# Fitting a nanobody to a charged helical face of a VapC toxin

The site on this VapC family toxin, from a Burkholderiales type II toxin-antitoxin system, posed a problem of mixed chemistry. Its helices set nonpolar side chains such as leucine and methionine among acids and arginines, and the adjoining loops offered backbone groups for hydrogen bonding. A binder had to cover the greasy surface while accommodating charges of both signs. Nothing was measured here: all structures and outcomes came from computational prediction.

Target sequence: MIYVDTSAWIALQLHEAKTEAVQAWVEARGMTGLACAEWVKTEYASALSIKRRRGDIDDNHFERAHRAFGKICVAGPTWLSVETPDFFEAARLCADPATKMRAGDALHLAVAMRCQCTEFLSLDMVLNDNAKRLGLGAITL

Starting nanobody: DVQLQESGGGLVQAGGSLRLSCAASGSLLSMYLVGWWRQAPGKEREFVARILRTGGTRLADSVKGRFTISIDSAENTLALQMNRLKPEDTAVYYCFAYDNRDYWGQGTQVTVSS

Computed backbone of the complex, before any changes:
């Protein structure tokens, strides 16, 4: 399975610097064999609300992005549960200052490792570097 | 505070086998991850194989079916059995462990002659 973090889903649905790269990658690959943690649902909703409060997107874009993600939740990737051991391992990763990881990012990596994902897609270079360090095939777009 | 020491490297003909071993001063079974990375001349260090604390194993695609990774809990050693070696497997092989920080061995040279 390829684990996909929230940054890629945001870029896919909004006009971000990497939107074209993510769209092309998904078109070439399809949704089969993609996985992400349920945590992505929380982060995606939070990110859209932040962008709306800042004025980066209007009400129409906000609603369209929520609807598009709703379709992904139903028919897209495999959704992985977040378990108590994931929080423990994410905390250990964050306790290592050399990782430079934020709490939410470390949780993605812990879930991907526990669920035996082989590859990891993120638009965050710090998270990709840590994925490589832990033996995941990090996909850089 | 964890020290890793590799052994078992050397020169071998293509098609041959080697077994690498890594002795650790601390419990390998308590580590989040233990494994092997390698670095060929002029290349970046690359993943070879690892074992998670939960027992899950992963091997790089380039070595699947040829290499096997295991822990001997009684001896507290990590092993890499390398079969059907190719010239492309020539590298310095590093034992690696992770738990709150990185632990690296000094590396052992594996040279596969054609």

Residues are numbered sequentially along each chain, without an antibody numbering scheme. Every replacement was in the nanobody, and each mutant was built on and compared with the running best, initially the starting design.

## L29->V, R58->L, Y98->R and N100->G

Predicted binding was greatly reduced by L29->V, R58->L, Y98->R and N100->G together, and the mutant had no reliable pose. In CDR3, Y98 had lain against target L93, R133 and L134 and hydrogen-bonded to D96. In CDR2, R58 had bonded to the target backbone at T118 and G135, which a leucine side chain cannot do. Binder L29 and N100 had made little or no contact. The loss could not be assigned to one replacement.

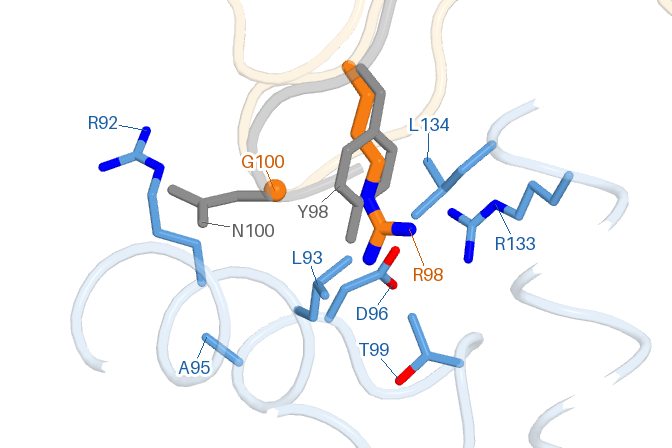
Y98->R and N100->G overlaid on the earlier pose near target R92, D96 and L134, with old side chains gray, new ones orange and target residues blue. These views use one predicted model apiece and draw its polar contacts as dashes; the text follows the consensus of the predictions, so the two can differ.

## R58->L, Y98->E and N100->Y

Combining R58->L, Y98->E and N100->Y also reduced predicted binding sharply, leaving no dependable pose. The hydrogen-bond donors of binder R58 were again removed, and an acid replaced the ring beside target D96 and L134. Charge repulsion and lost packing were plausible causes, though neither was isolated.

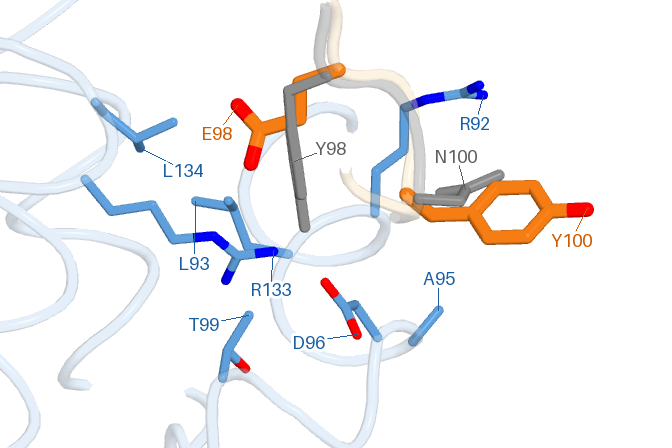
Y98->E and N100->Y overlaid on the earlier pose, with target R92, D96, R133 and L134.

## R101->N

R101->N alone caused a large reduction in predicted binding, and the nanobody could not be placed with confidence. This CDR3 arginine had only grazed target D96 and R133, so its contacts did not explain the size of the effect.

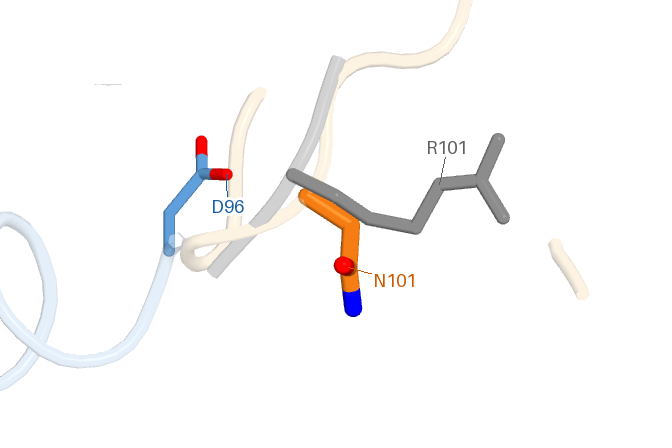
R101->N overlaid on the earlier pose beside target D96.

## R50->G

With R50->G, predicted binding was reduced and the pose became uncertain. Binder R50, at the start of CDR2, had just brushed target M113. Glycine may have left a gap or loosened the strand, but that slight contact offered no firm explanation.

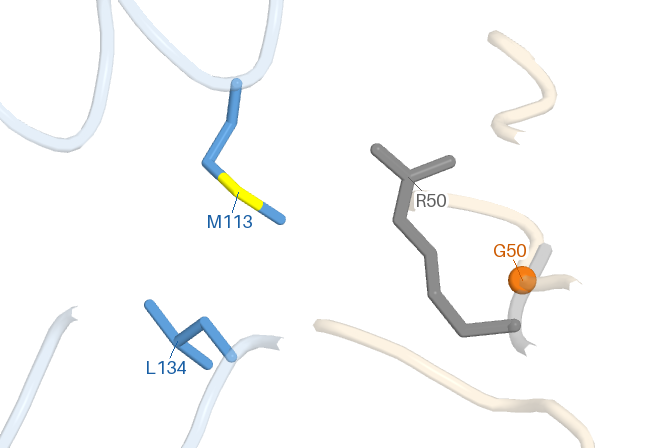
R50->G near target M113 and L134.

## F96->V

F96->V reduced predicted binding heavily and gave no settled pose. The ring, at the base of CDR3, had only marginal contact with target R133. It may have supported the loop in a way that the smaller valine could not.

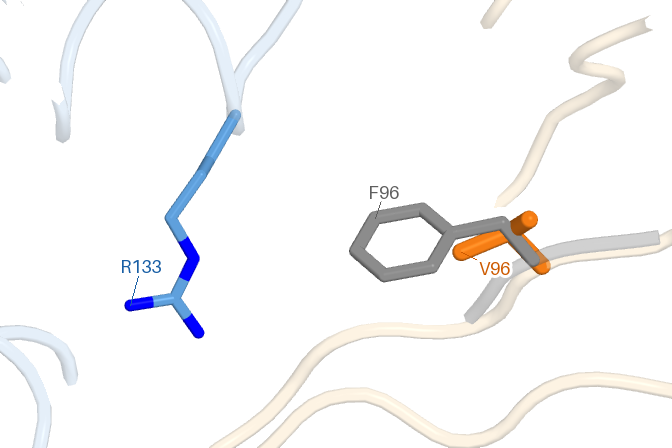
F96->V beside target R133.

## R101->L

Predicted binding was again much reduced with R101->L, and no convincing pose emerged. Neither a polar amide nor a nonpolar side chain had substituted for this binder arginine. Its positive charge near target D96, or its reach, probably mattered more than its faint contacts suggested.

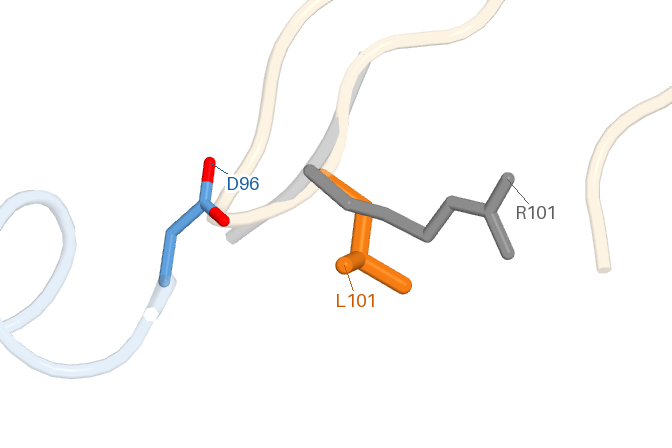
R101->L overlaid on the earlier pose next to target D96.

## Y32->H, Y98->K and D102->Y

Y32->H, Y98->K and D102->Y brought a steep reduction in predicted binding, with no trustworthy pose. Binder Y32, in CDR1, had rested on target E89, and binder D102, in CDR3, had formed a salt bridge with R133. The mutant gave up that acid along with the ring at position 98, so several causes were possible.

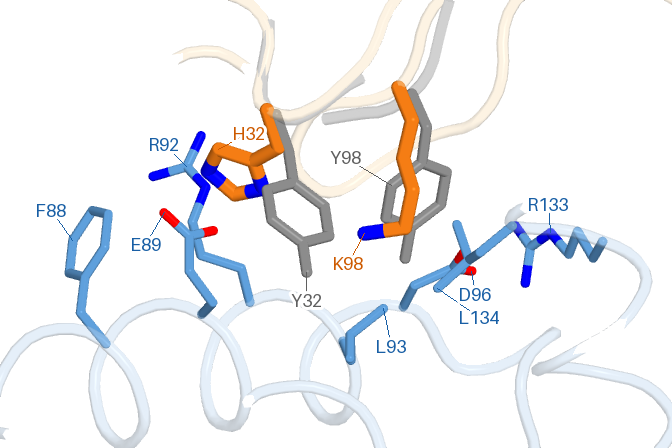
Y98->K and Y32->H overlaid on the earlier pose, with target E89, L93, D96 and L134.

## G56->A

G56->A greatly improved predicted binding, and this mutant became the running best. Like the glycine, the CDR2 alanine only skimmed target Q116. However, the backbone of neighboring T57 gained a hydrogen bond to Q116, while binder Y98 stopped packing on target D96. Alanine allows fewer backbone conformations than glycine and may have steadied the loop in a useful shape.

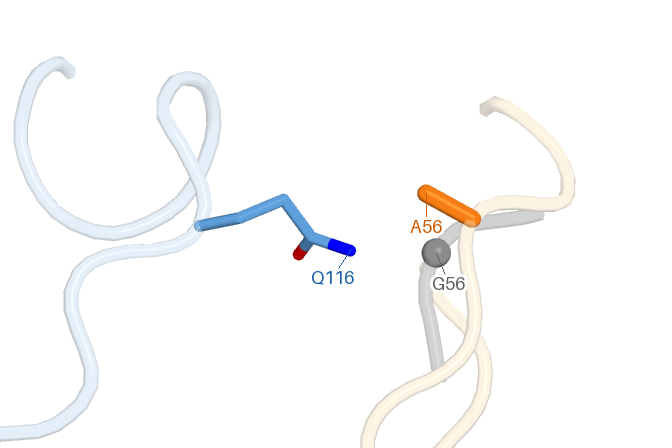
G56->A next to target Q116.

## N100->F

Predicted binding was reduced by N100->F. The CDR3 asparagine had lightly touched target R92 and D96, whereas the phenylalanine packed against R92 and A95. The added contact did not account for the decline, and the replacement was not kept.

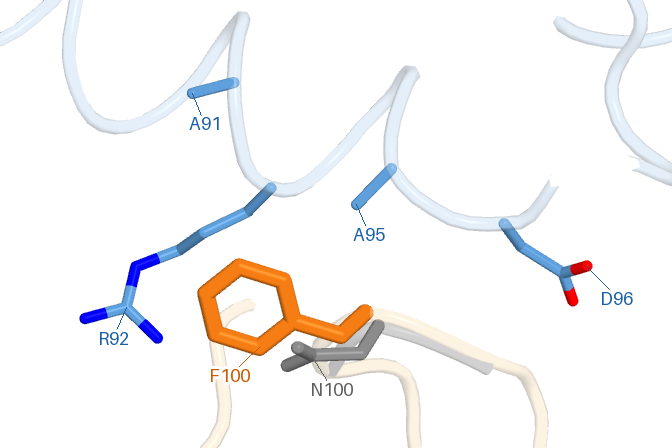
N100->F with target A91, R92, A95 and D96.

## Y32->Q, T54->N, Y98->H and N100->F

Together, Y32->Q, T54->N, Y98->H and N100->F improved predicted binding, and all were carried forward. Where binder Y32 had simply leaned on target E89, the flexible Q32 hydrogen-bonded to its side chain and backbone and packed on R92, L93 and M113. In CDR2, N54 bonded to the backbone of target M113, where threonine had made no lasting contact.

Binder H98 gave up the tyrosine's contacts with target L93, D96 and R133, but stayed on L134 and bonded to the R92 backbone. Binder F100 lay against target F88 and R92, with a backbone-to-backbone bond to R92.

Elsewhere, binder R50 exchanged a bond to target Q116 for one to the G135 backbone, and binder A56 settled on Q116. Framework W37 lost its packing on target G135, and framework E44 its salt bridge with K132. No single replacement could take the credit, and N100->F, unfavorable alone, may have needed its new neighbors.

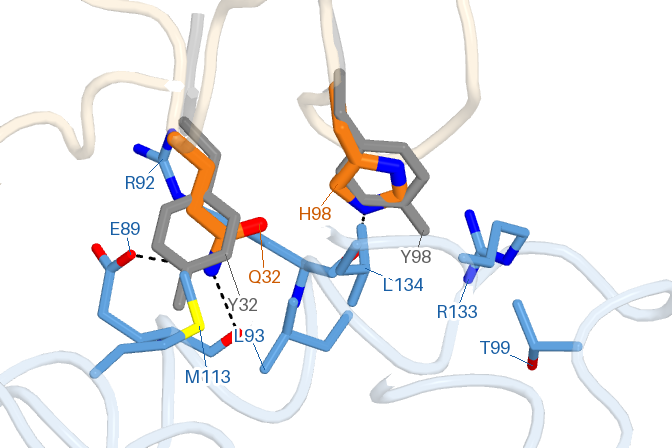
Y32->Q and Y98->H among target E89, R92, L93, M113 and L134.

## H98->Q

H98->Q strongly reduced predicted binding and left the pose unresolved. The histidine had combined a hydrogen bond to the target R92 backbone with packing on L134. Glutamine can also donate hydrogen bonds, so the missing ring was the likelier cause. That reading fitted the earlier mutants with arginine, glutamate or lysine here, although they had carried other replacements.

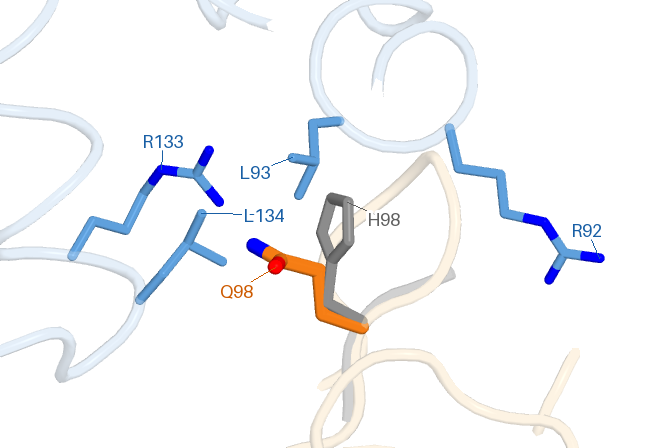
H98->Q overlaid on the earlier pose near target R92 and L134.

## Q32->Y, R53->S, T57->I and R58->N

The set Q32->Y, R53->S, T57->I and R58->N reduced predicted binding. Tyrosine packed on target E89, R92 and L93 but lacked the glutamine's hydrogen bonds. In CDR2, S53 lost the arginine's salt bridge with target E89, and N58 lost contact with G135 and L136. Both N58 and I57 merely brushed target Q116.

Binder L33 and H98 also came off target L134. Gains elsewhere, including the restored salt bridge from binder E44 to target K132, apparently did not compensate.

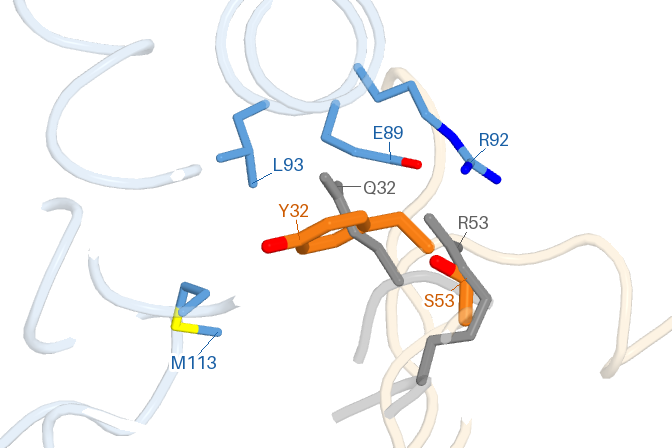
Q32->Y and R53->S with target E89, R92, L93 and M113.

## S30->K, L33->I and F96->Y

A large reduction in predicted binding followed S30->K, L33->I and F96->Y. In CDR1, K30 lost the serine's slight contact with target R92, while I33 stayed on L134 as leucine had. Binder F96 had by now packed on L134, but tyrosine only grazed R133.

Binder H98 traded its bond to the target R92 backbone for one to D96. Binder Q32 left R92, F100 left target F88, and binder D102 came near the like charge of D96. The interface seemed to have shifted away from R92.

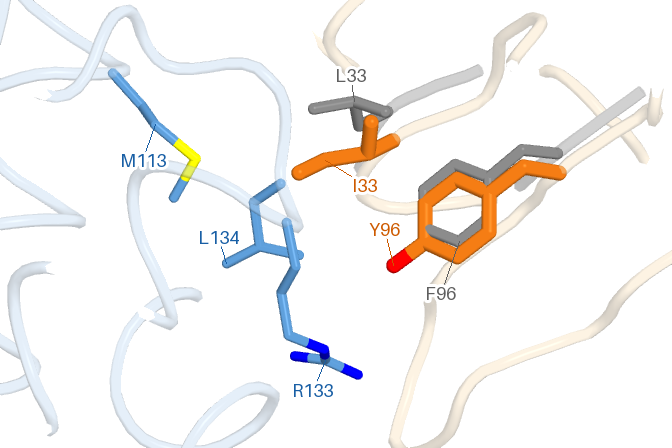
L33->I and F96->Y near target M113, R133 and L134.

## L29->V

L29->V left predicted binding essentially unchanged, and the running best was retained. Neither side chain at this CDR1 position made sustained contact with the target, which was consistent with the neutral result.

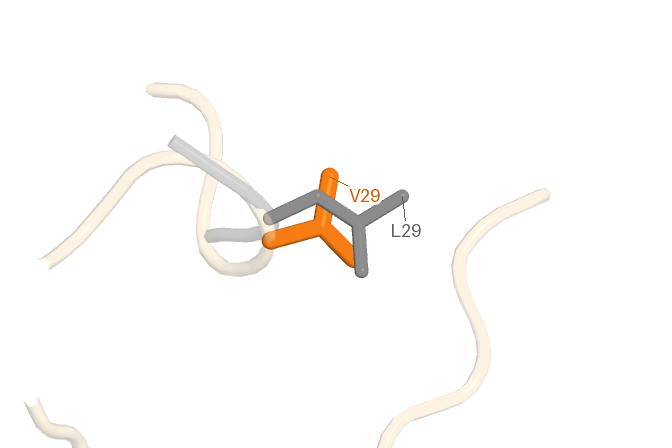
L29->V, with no target residue close enough to be drawn.

## L33->I, R53->Q and T57->I

Predicted binding was improved with L33->I, R53->Q and T57->I, and all were kept. Binder I33 reached target M113 as well as L134. Binder R53 had paired with target E89 but sat close to the positive R92; the neutral Q53 gave up that salt bridge and hydrogen-bonded to R92 instead. The binder S30 backbone also gained a bond to R92, while position 57 stayed clear of the target.

Wider packing and relief of repulsion were plausible contributors, but neither was isolated. Both isoleucines had also appeared in mutants that fared worse.

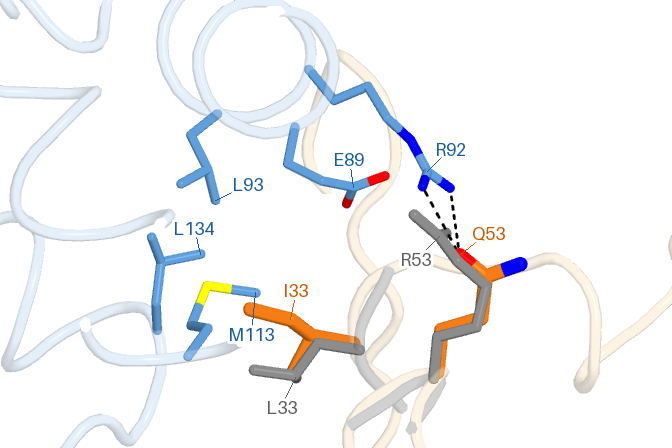
L33->I and R53->Q with target E89, R92, M113 and L134.

## Q32->V, I33->Y, R50->S and F96->E

Q32->V, I33->Y, R50->S and F96->E severely reduced predicted binding, and no credible pose remained. Valine could not make binder Q32's hydrogen bonds to target E89, and serine was probably too short for R50's bond to the G135 backbone. Tyrosine added bulk where I33 had met target M113 and L134, and an acid replaced the F96 ring. Any of these could have contributed.

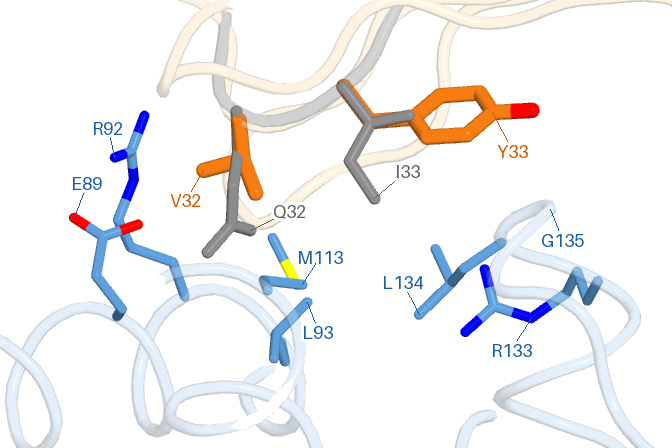
Q32->V and I33->Y overlaid on the earlier pose, with target E89, R92, M113 and L134.

## The final design and what the target favored

The best design overall carried Y32->Q, L33->I, R53->Q, T54->N, G56->A, T57->I, Y98->H and N100->F. Its predicted binding was greatly improved over the start, and its modelled interface was confident.

Final nanobody: DVQLQESGGGLVQAGGSLRLSCAASGSLLSMQIVGWWRQAPGKEREFVARILQNGAIRLADSVKGRFTISIDSAENTLALQMNRLKPEDTAVYYCFAHDFRDYWGQGTQVTVSS

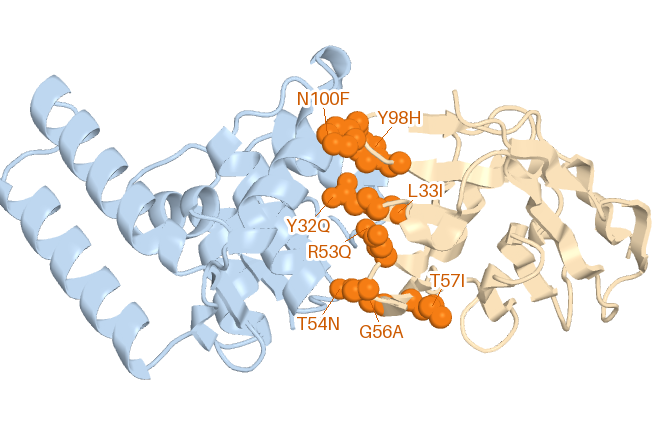
The final complex, with the target pale blue, the binder pale orange and side chains that differ from the start as orange spheres.

The predictions favored a binder that surrounded target R92 with neutral hydrogen-bonding groups (Q53, H98 and the S30 backbone), an acid (D99) and, in this combination, a ring (F100). Target E89 was served by the amide of binder Q32. The nonpolar patch at target M113 and L134 took aliphatic side chains at binder positions 33 and 52 and a ring at 98.

Along the target loops, the predictions favored alanine at binder position 56 beside Q116. Binder R50, N54 and R58 supplied hydrogen bonds to exposed target backbone, and framework F47 covered G135. In CDR3, binder R101 lay against target D96, and D102 paired with R133.

The predictions disfavored removing the rings at binder positions 96 and 98 or the arginines at 50 and 101. Several of these residues had scarcely touched the target at the start, so sparse contact was a poor guide to what could safely be replaced.